Engineer: How does a nanobody grip a site made mostly of loops, where greasy side chains sit among polar groups that need water or another hydrogen-bond partner? The target is a head decoration protein from Hyphomicrobiales.

Target: MTVLTEKLGPGSCIIQEGDHFYSRDVVVVAAGVGVTYPANTVLGKITASGKYAIYNPANNDGSQTVAAILIYPVTGEDEATVLRRHCQVKAPILNWFSGATDNQKTAGITALAALGIIAR

Starting nanobody: EVQLVESGGGLVQPGGSLRLSCAASGVTFGNNIVGWFRQAPGKGREFVATHYWLLGEWRTNYADSVKGRFTISRDNAGNSVYLQMNSLRAEDTAVYYCLFIQRIDDFYPRKEPYWGQGTQVTVSS

Predicted structure:
Amino acid sequence: MTVLTEKLGPGSCIIQEGDHFYSRDVVVVAAGVGVTYPANTVLGKITASGKYAIYNPANNDGSQTVAAILIYPVTGEDEATVLRRHCQVKAPILNWFSGATDNQKTAGITALAALGIIAR
Amino acid sequence: EVQLVESGGGLVQPGGSLRLSCAASGVTFGNNIVGWFRQAPGKGREFVATHYWLLGEWRTNYADSVKGRFTISRDNAGNSVYLQMNSLRAEDTAVYYCLFIQRIDDFYPRKEPYWGQGTQVTVSS
């Protein structure tokens, strides 16, 4: 018998969006060779390349500032649909950078609110 | 200087098994991406497997063609990565390359992979 592990599906964090998917954009996500970002990963934008990677406040390349939430899993480097603005999401199922404390998650949620992304 | 040294290749019959090893010097694998690619004659390098730390947990990716037959494992204390290859088929014939990509805590720097020199696996009757 094969053990099946269910992963959270695309858009599983979304509670509400604006009309016509106004909350979404297509961006280039750079997960890395042989690496898959799961859905609901909180992303920042690398200033030099315009590509998106995992948000971490310790970074200094632009990705230290929240910019989006990943809707679909991405492997390697590829175009991906993200939540960029004006929506409500389920806070408990967002995926944060490794080692994020509760205080850091709260700070990230506050920063997401500046994009109009309300995590409840 | 980063060096990745593969071993364990050889000639094996279809249905057989081999275990590949890759030992690293000049770097510590740590939480970084380690893995295996392969290159069959006349083809480009093909992804086989990776093992890495992401979003607070260890994760493994396999190419669809090897799922259920190959298992990647890592020994950080020995600074080594392994590929257990079972139920080998003729299409698995290739040079297998160890892969290391330096990464800092869920960051995705744009460093190119470090590659070993490869070890030949030949699956033949």

Analyst: All structures and binding effects here are computed, not measured. Numbering is sequential along each chain, not by an antibody scheme.

Engineer: Binder Thr50 hydrogen-bonds to target Gly34's backbone; binder Asp106 contacts target Ile54 and hydrogen-bonds to Ser98. Is Thr50→Ser/Asp106→Asn stronger or weaker than the start?

Analyst: Far weaker, by prediction. No reliable pose emerges to show why, and the start remains the working design.

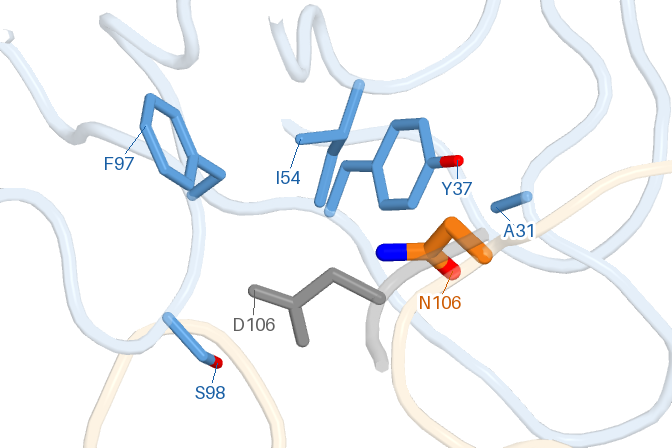
Asp106→Asn, with the old side chain gray, the new orange, and target residues including Ile54 and Ser98 blue. The close-ups each come from a single predicted structure, whose polar contacts are dashed; the text counts only contacts that most of the models share.

Engineer: Binder Leu99 has no consistent target contact. What is expected from Thr50→Ser/Leu99→Phe/Asp106→Asn?

Analyst: Binding is likely comparable, so the working design stays. Ser50 keeps the bond to target Gly34, while Asn106 only grazes target Asn59. Phe99 alone distinguishes this from the previous round, so it appears to compensate, though no steady contact explains how.

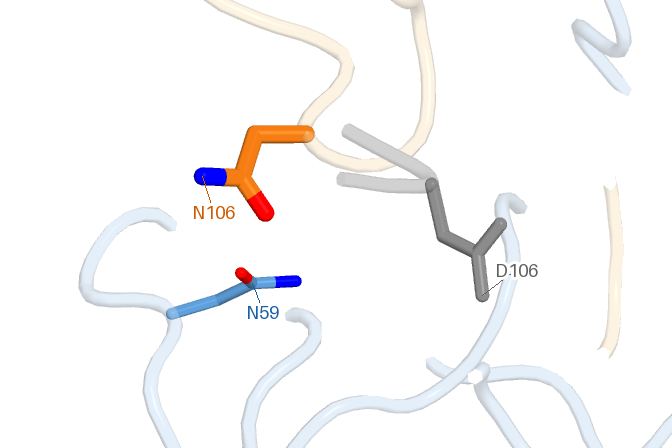
Asp106→Asn beside target Asn59, with the old binder overlaid on the new pose.

Engineer: Binder Leu55 rests against target Pro38, Thr41, Ile54 and Asn95; its backbone and Gly56's hydrogen-bond to target Ser98. What's the verdict on Leu55→Tyr/Gly56→Asn/Asp106→Phe?

Analyst: Unfavorable: much weaker predicted binding, with no dependable pose. Larger side chains may crowd this CDR2 turn, though Phe106 could also contribute.

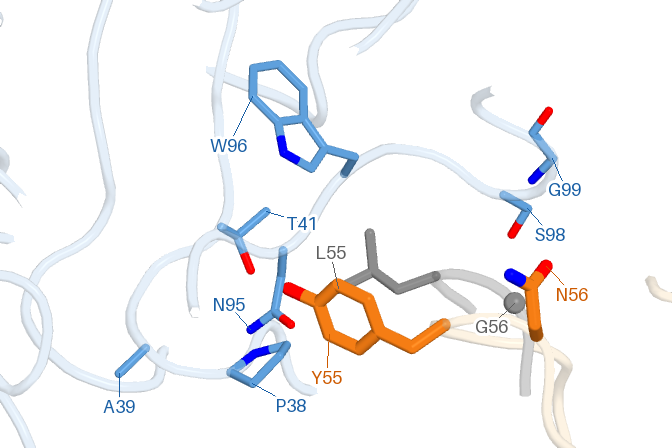
Leu55→Tyr/Gly56→Asn overlaid on the earlier pose, near target Pro38, Thr41, Asn95 and Ser98.

Engineer: Binder Asp105 brushes target Asn56. Is binding gained or reduced with Thr50→Ser/Leu99→Phe/Asp105→Glu?

Analyst: Gained, in the model, making this the working design. Ser50 holds target Gly34, Phe99 just reaches target Val33, and Glu105 has no steady partner. Binder Asp106 stops packing against target Ser98, so the contacts hardly explain the gain.

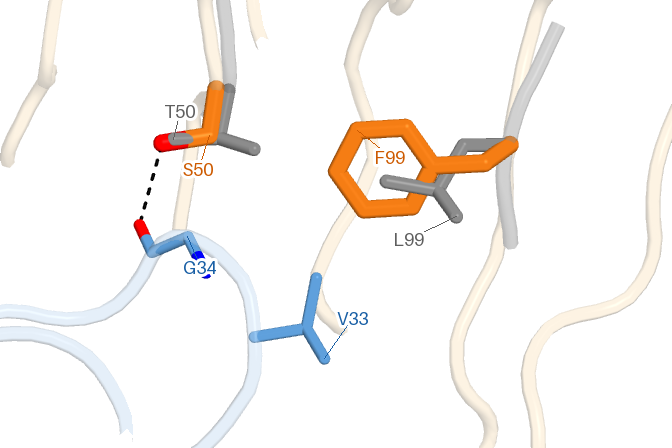
Thr50→Ser/Leu99→Phe beside target Val33 and Gly34.

Engineer: Binder Asp106 now skims target Asn59 and Asp61, Tyr108 skims target Ala53, and Leu55 still meets target Pro38, Thr41 and Ile54. Is Leu55→Tyr/Asp106→Gly/Tyr108→Ile stronger or weaker?

Analyst: Predicted to be far weaker, with its placement uncertain. Tyr55 recurs in a loss, suggesting that a ring fits poorly there, without isolating it.

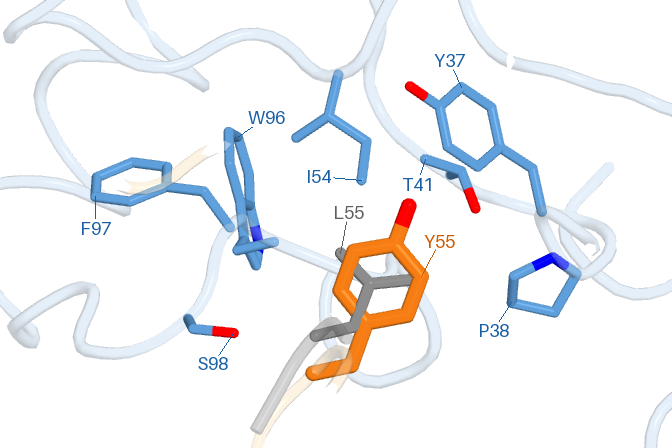
Leu55→Tyr overlaid on the earlier pose, among target Pro38, Thr41 and Ile54.

Engineer: Binder Gly56 bonds to target Ser98, while Arg110 lacks a steady partner. What is expected from Gly56→His/Asp106→Gln/Arg110→Asn?

Analyst: Likely impaired binding. His56 keeps that bond and adds one to target Phe97's backbone, Gln106 makes only glancing contacts, and Asn110 nothing steady. Binder Glu105 gains bonds to target Ser98, but binder Leu54 leaves target Val35. Extra hydrogen bonds may not repay lost nonpolar packing.

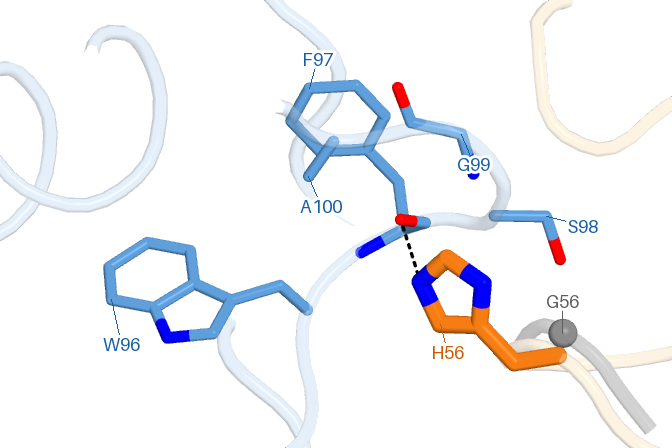
Gly56→His beside target Phe97 and Ser98.

Engineer: Binder Tyr52 lies against target Val35 and hydrogen-bonds to Thr36's backbone; binder Leu54 contacts target Val35, Tyr37 and Ile54. Your verdict on Tyr52→His/Leu54→Ile?

Analyst: Strongly unfavorable, as computed, with no trustworthy pose. Histidine may fall short of the backbone, and isoleucine's earlier branch may spoil the fit.

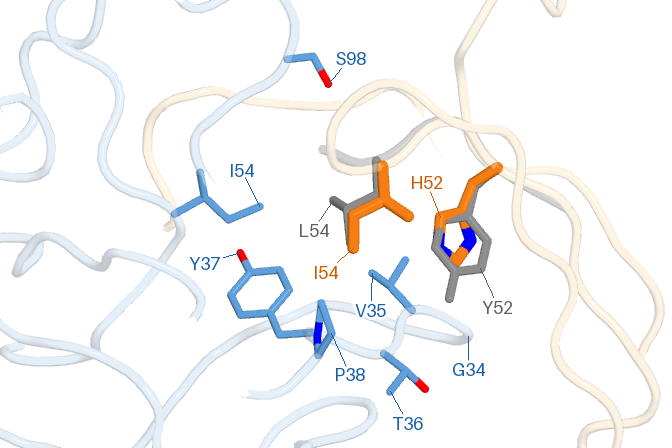
Tyr52→His/Leu54→Ile overlaid on the earlier pose, near target Val35, Thr36 and Tyr37.

Engineer: Binder Trp53 grazes target Ser98, Tyr108 grazes target Ala53, and Arg110 remains unpartnered. Is binding gained or reduced with Trp53→Asp/Tyr108→Phe/Arg110→Glu?

Analyst: Sharply reduced, by prediction, and the pose is unresolved. Those light contacts explain little, though added negative charge might be repelled by target Asp61.

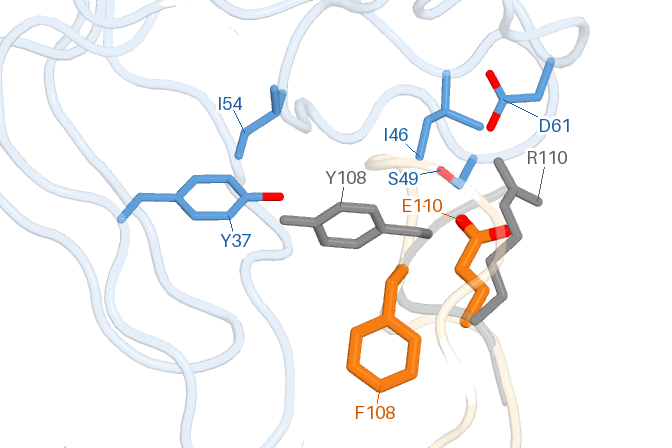
Tyr108→Phe/Arg110→Glu with target Tyr37, Ile46, Ile54 and Asp61.

Engineer: Binder Arg103 brushes target Val35, and Asp106 and Tyr108 have the same light contacts as before. Is Arg103→Asn/Asp106→Asn/Tyr108→Ser stronger or weaker?

Analyst: Stronger in the model, and all three carry forward. Asn103 has no steady contact, Asn106 skims target Asn56 and Asn59, and Ser108 skims target Asp61. The benefit may be a resettled CDR3: binder Phe99 now packs against target Val33, while Glu105 meets target Ile54 and bonds to Ser98's backbone.

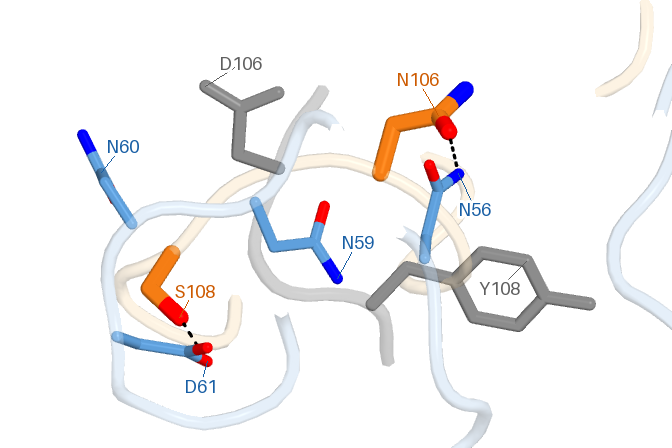
Asp106→Asn/Tyr108→Ser near target Asn56, Asn59 and Asp61, with the old binder overlaid on the new pose.

Engineer: Binder Ile101 contacts target Val33; binder Gly56 and Glu105 both bond to target Ser98. What is expected from Gly56→Thr/Ile101→Ser/Glu105→Trp?

Analyst: Binding is likely much impaired. Trp105 rests on target Ser98 and Thr56 grazes it, but neither bonds to it, nor does binder Trp53 any longer. Ser101 leaves target Val33. Losing polar and nonpolar anchors together probably accounts for the drop.

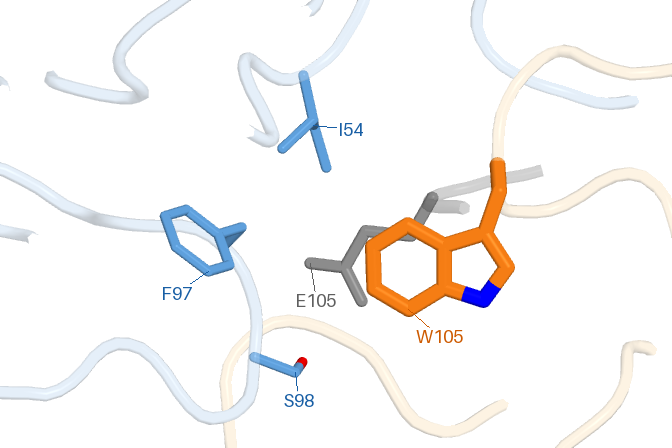
Glu105→Trp beside target Ile54, Phe97 and Ser98.

Engineer: With binder Tyr52 on target Val35 and Thr36, and Ile101 on target Val33, what's the verdict on Tyr52→His/Ile101→Phe?

Analyst: Unfavorable: far weaker modelled binding, without a reliable pose. His52 is again suspect, although Phe101 could be too bulky.

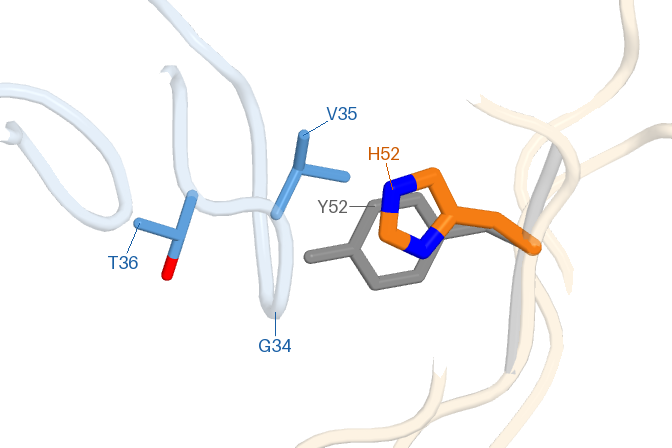
Tyr52→His overlaid on the earlier pose, beside target Gly34, Val35 and Thr36.

Engineer: Binder Ile33 also contacts target Val35, and Phe107 brushes target Asn59 and Asn60. Is binding gained or reduced with Ile33→Thr/Tyr52→Asn/Phe107→Tyr?

Analyst: Greatly reduced, as computed. Thr33 retains its contact and Tyr107 skims target Asn59. Asn52 hardly reaches target Val35 and loses the Thr36 bond, while binder Leu54 slips off that valine. Asparagine seems too short to replace tyrosine.

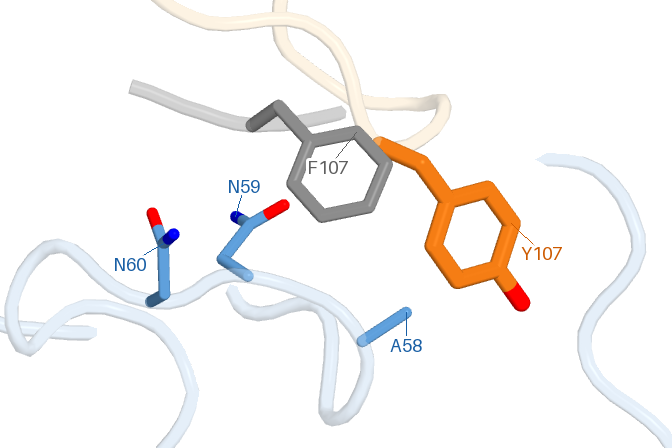
Phe107→Tyr near target Ala58, Asn59 and Asn60.

Engineer: Binder Asn106 lightly touches target Asn56 and Asn59. Is Ile33→Leu/Tyr52→His/Asn106→Ser stronger or weaker?

Analyst: Far weaker, by prediction. Leu33 covers target Gly34 and Val35, and Ser106 grazes target Asn59. His52 only brushes target Gly34 and Val35, with no bond to Thr36, again suggesting that tyrosine's reach matters.

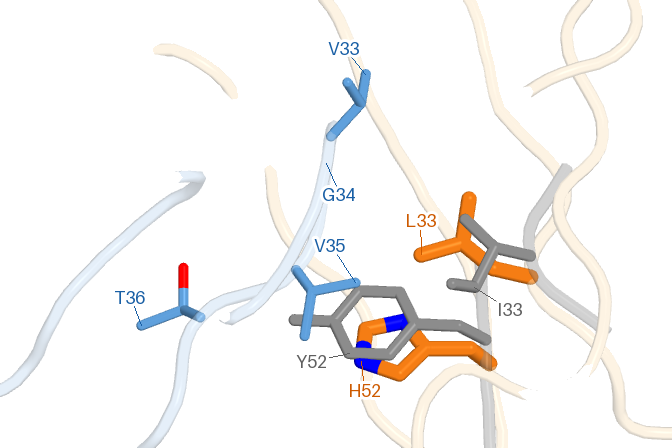
Ile33→Leu/Tyr52→His beside target Val33, Gly34, Val35 and Thr36.

Engineer: Binder Ser50 bonds to target Gly34, and Phe99 sits against target Val33. What is expected from Ser50→Gln/Tyr52→Thr/Phe99→Tyr?

Analyst: Likely severely impaired binding, with no settled pose. Besides the loss of Tyr52, glutamine may be too long for a spot that accommodates serine or threonine.

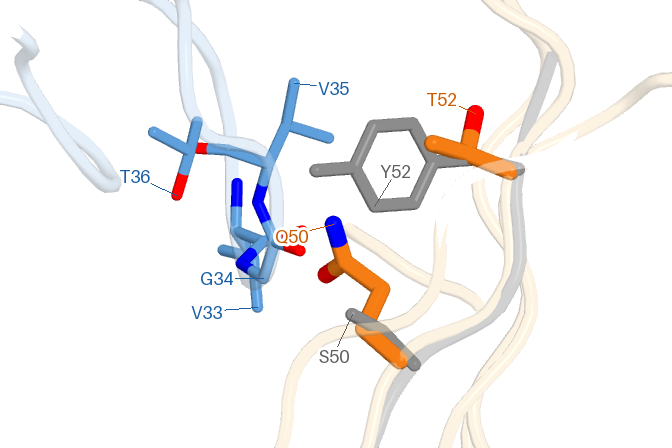
Ser50→Gln/Tyr52→Thr overlaid on the earlier pose, along target Val33 through Thr36.

Engineer: Binder Ile104 skims target Ala31 and Tyr37, and Phe107 skims target Asn59 and Asn60. Is binding gained or reduced with Ile104→Gln/Phe107→Leu?

Analyst: Gained, as modelled, and both join the working design. Gln104 has no steady contact and Leu107 grazes target Asn59. Elsewhere, binder Ser108 hydrogen-bonds to target Asn60, and binder Arg110 forms a salt bridge with target Asp61 and a hydrogen bond to Ser63. Shedding underused hydrophobic bulk may let CDR3 settle against this polar loop.

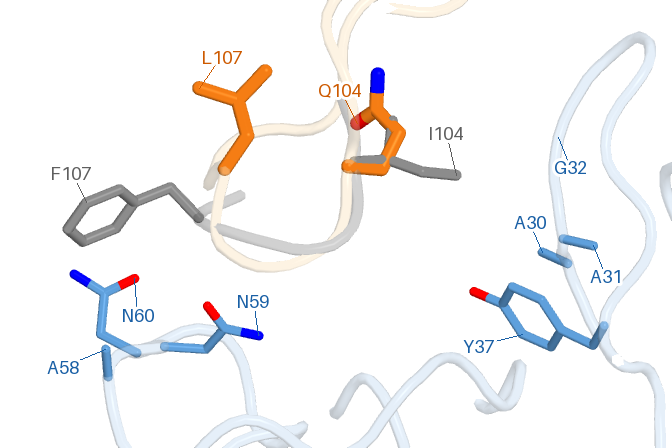
Ile104→Gln/Phe107→Leu with target Ala31, Tyr37, Asn59 and Asn60.

Engineer: Binder Ser50 holds target Gly34; Leu55 nestles among target Pro38, Thr41, Ile54, Asn95 and Trp96; Glu105 bonds to target Ser98, Asn56 and Asn59. Your verdict on Ser50→Thr/Leu55→Arg/Glu105→Asp?

Analyst: Very unfavorable in the prediction, with no credible pose. Arginine may bury a charge in leucine's niche, though the two reversions could share the blame.

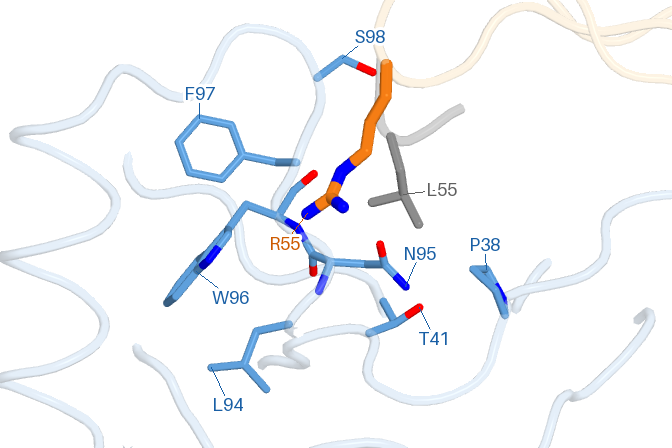
Leu55→Arg overlaid on the earlier pose, among target Pro38, Thr41, Asn95 and Trp96.

Engineer: Which design is best overall?

Analyst: The working design carrying Thr50→Ser/Leu99→Phe/Arg103→Asn/Ile104→Gln/Asp105→Glu/Asp106→Asn/Phe107→Leu/Tyr108→Ser. It is predicted to bind far better than the start, with a confidently modelled interface.

Its sequence: EVQLVESGGGLVQPGGSLRLSCAASGVTFGNNIVGWFRQAPGKGREFVASHYWLLGEWRTNYADSVKGRFTISRDNAGNSVYLQMNSLRAEDTAVYYCFFIQNQENLSPRKEPYWGQGTQVTVSS

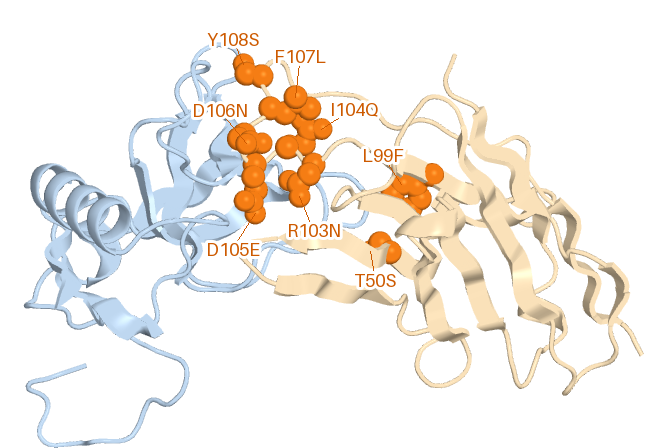
The final complex, with the target pale blue, the binder pale orange, and side chains differing from the start as orange spheres.

Engineer: So what does this target want from a binder?

Analyst: The predictions favor nonpolar cover: binder Phe37, Phe99 and Ile101 on target Val33, binder Ile33, Tyr52 and Leu54 on target Val35, and binder Leu55 beside target Pro38. They also favor polar partners: a small hydroxyl at binder position 50 for target Gly34, Tyr52 for target Thr36, Glu105 and the CDR2 turn for target Ser98, and positive Arg110 for target Asp61.

They disfavor variants that replace binder Tyr52, Gly56, Ile101 or Arg110, or put a ring or charge at position 55, although none of those substitutions appears alone. The predicted gains come with keeping CDR2 nearly intact and reshaping lightly engaged CDR3 positions, apparently letting their neighbors reach the target.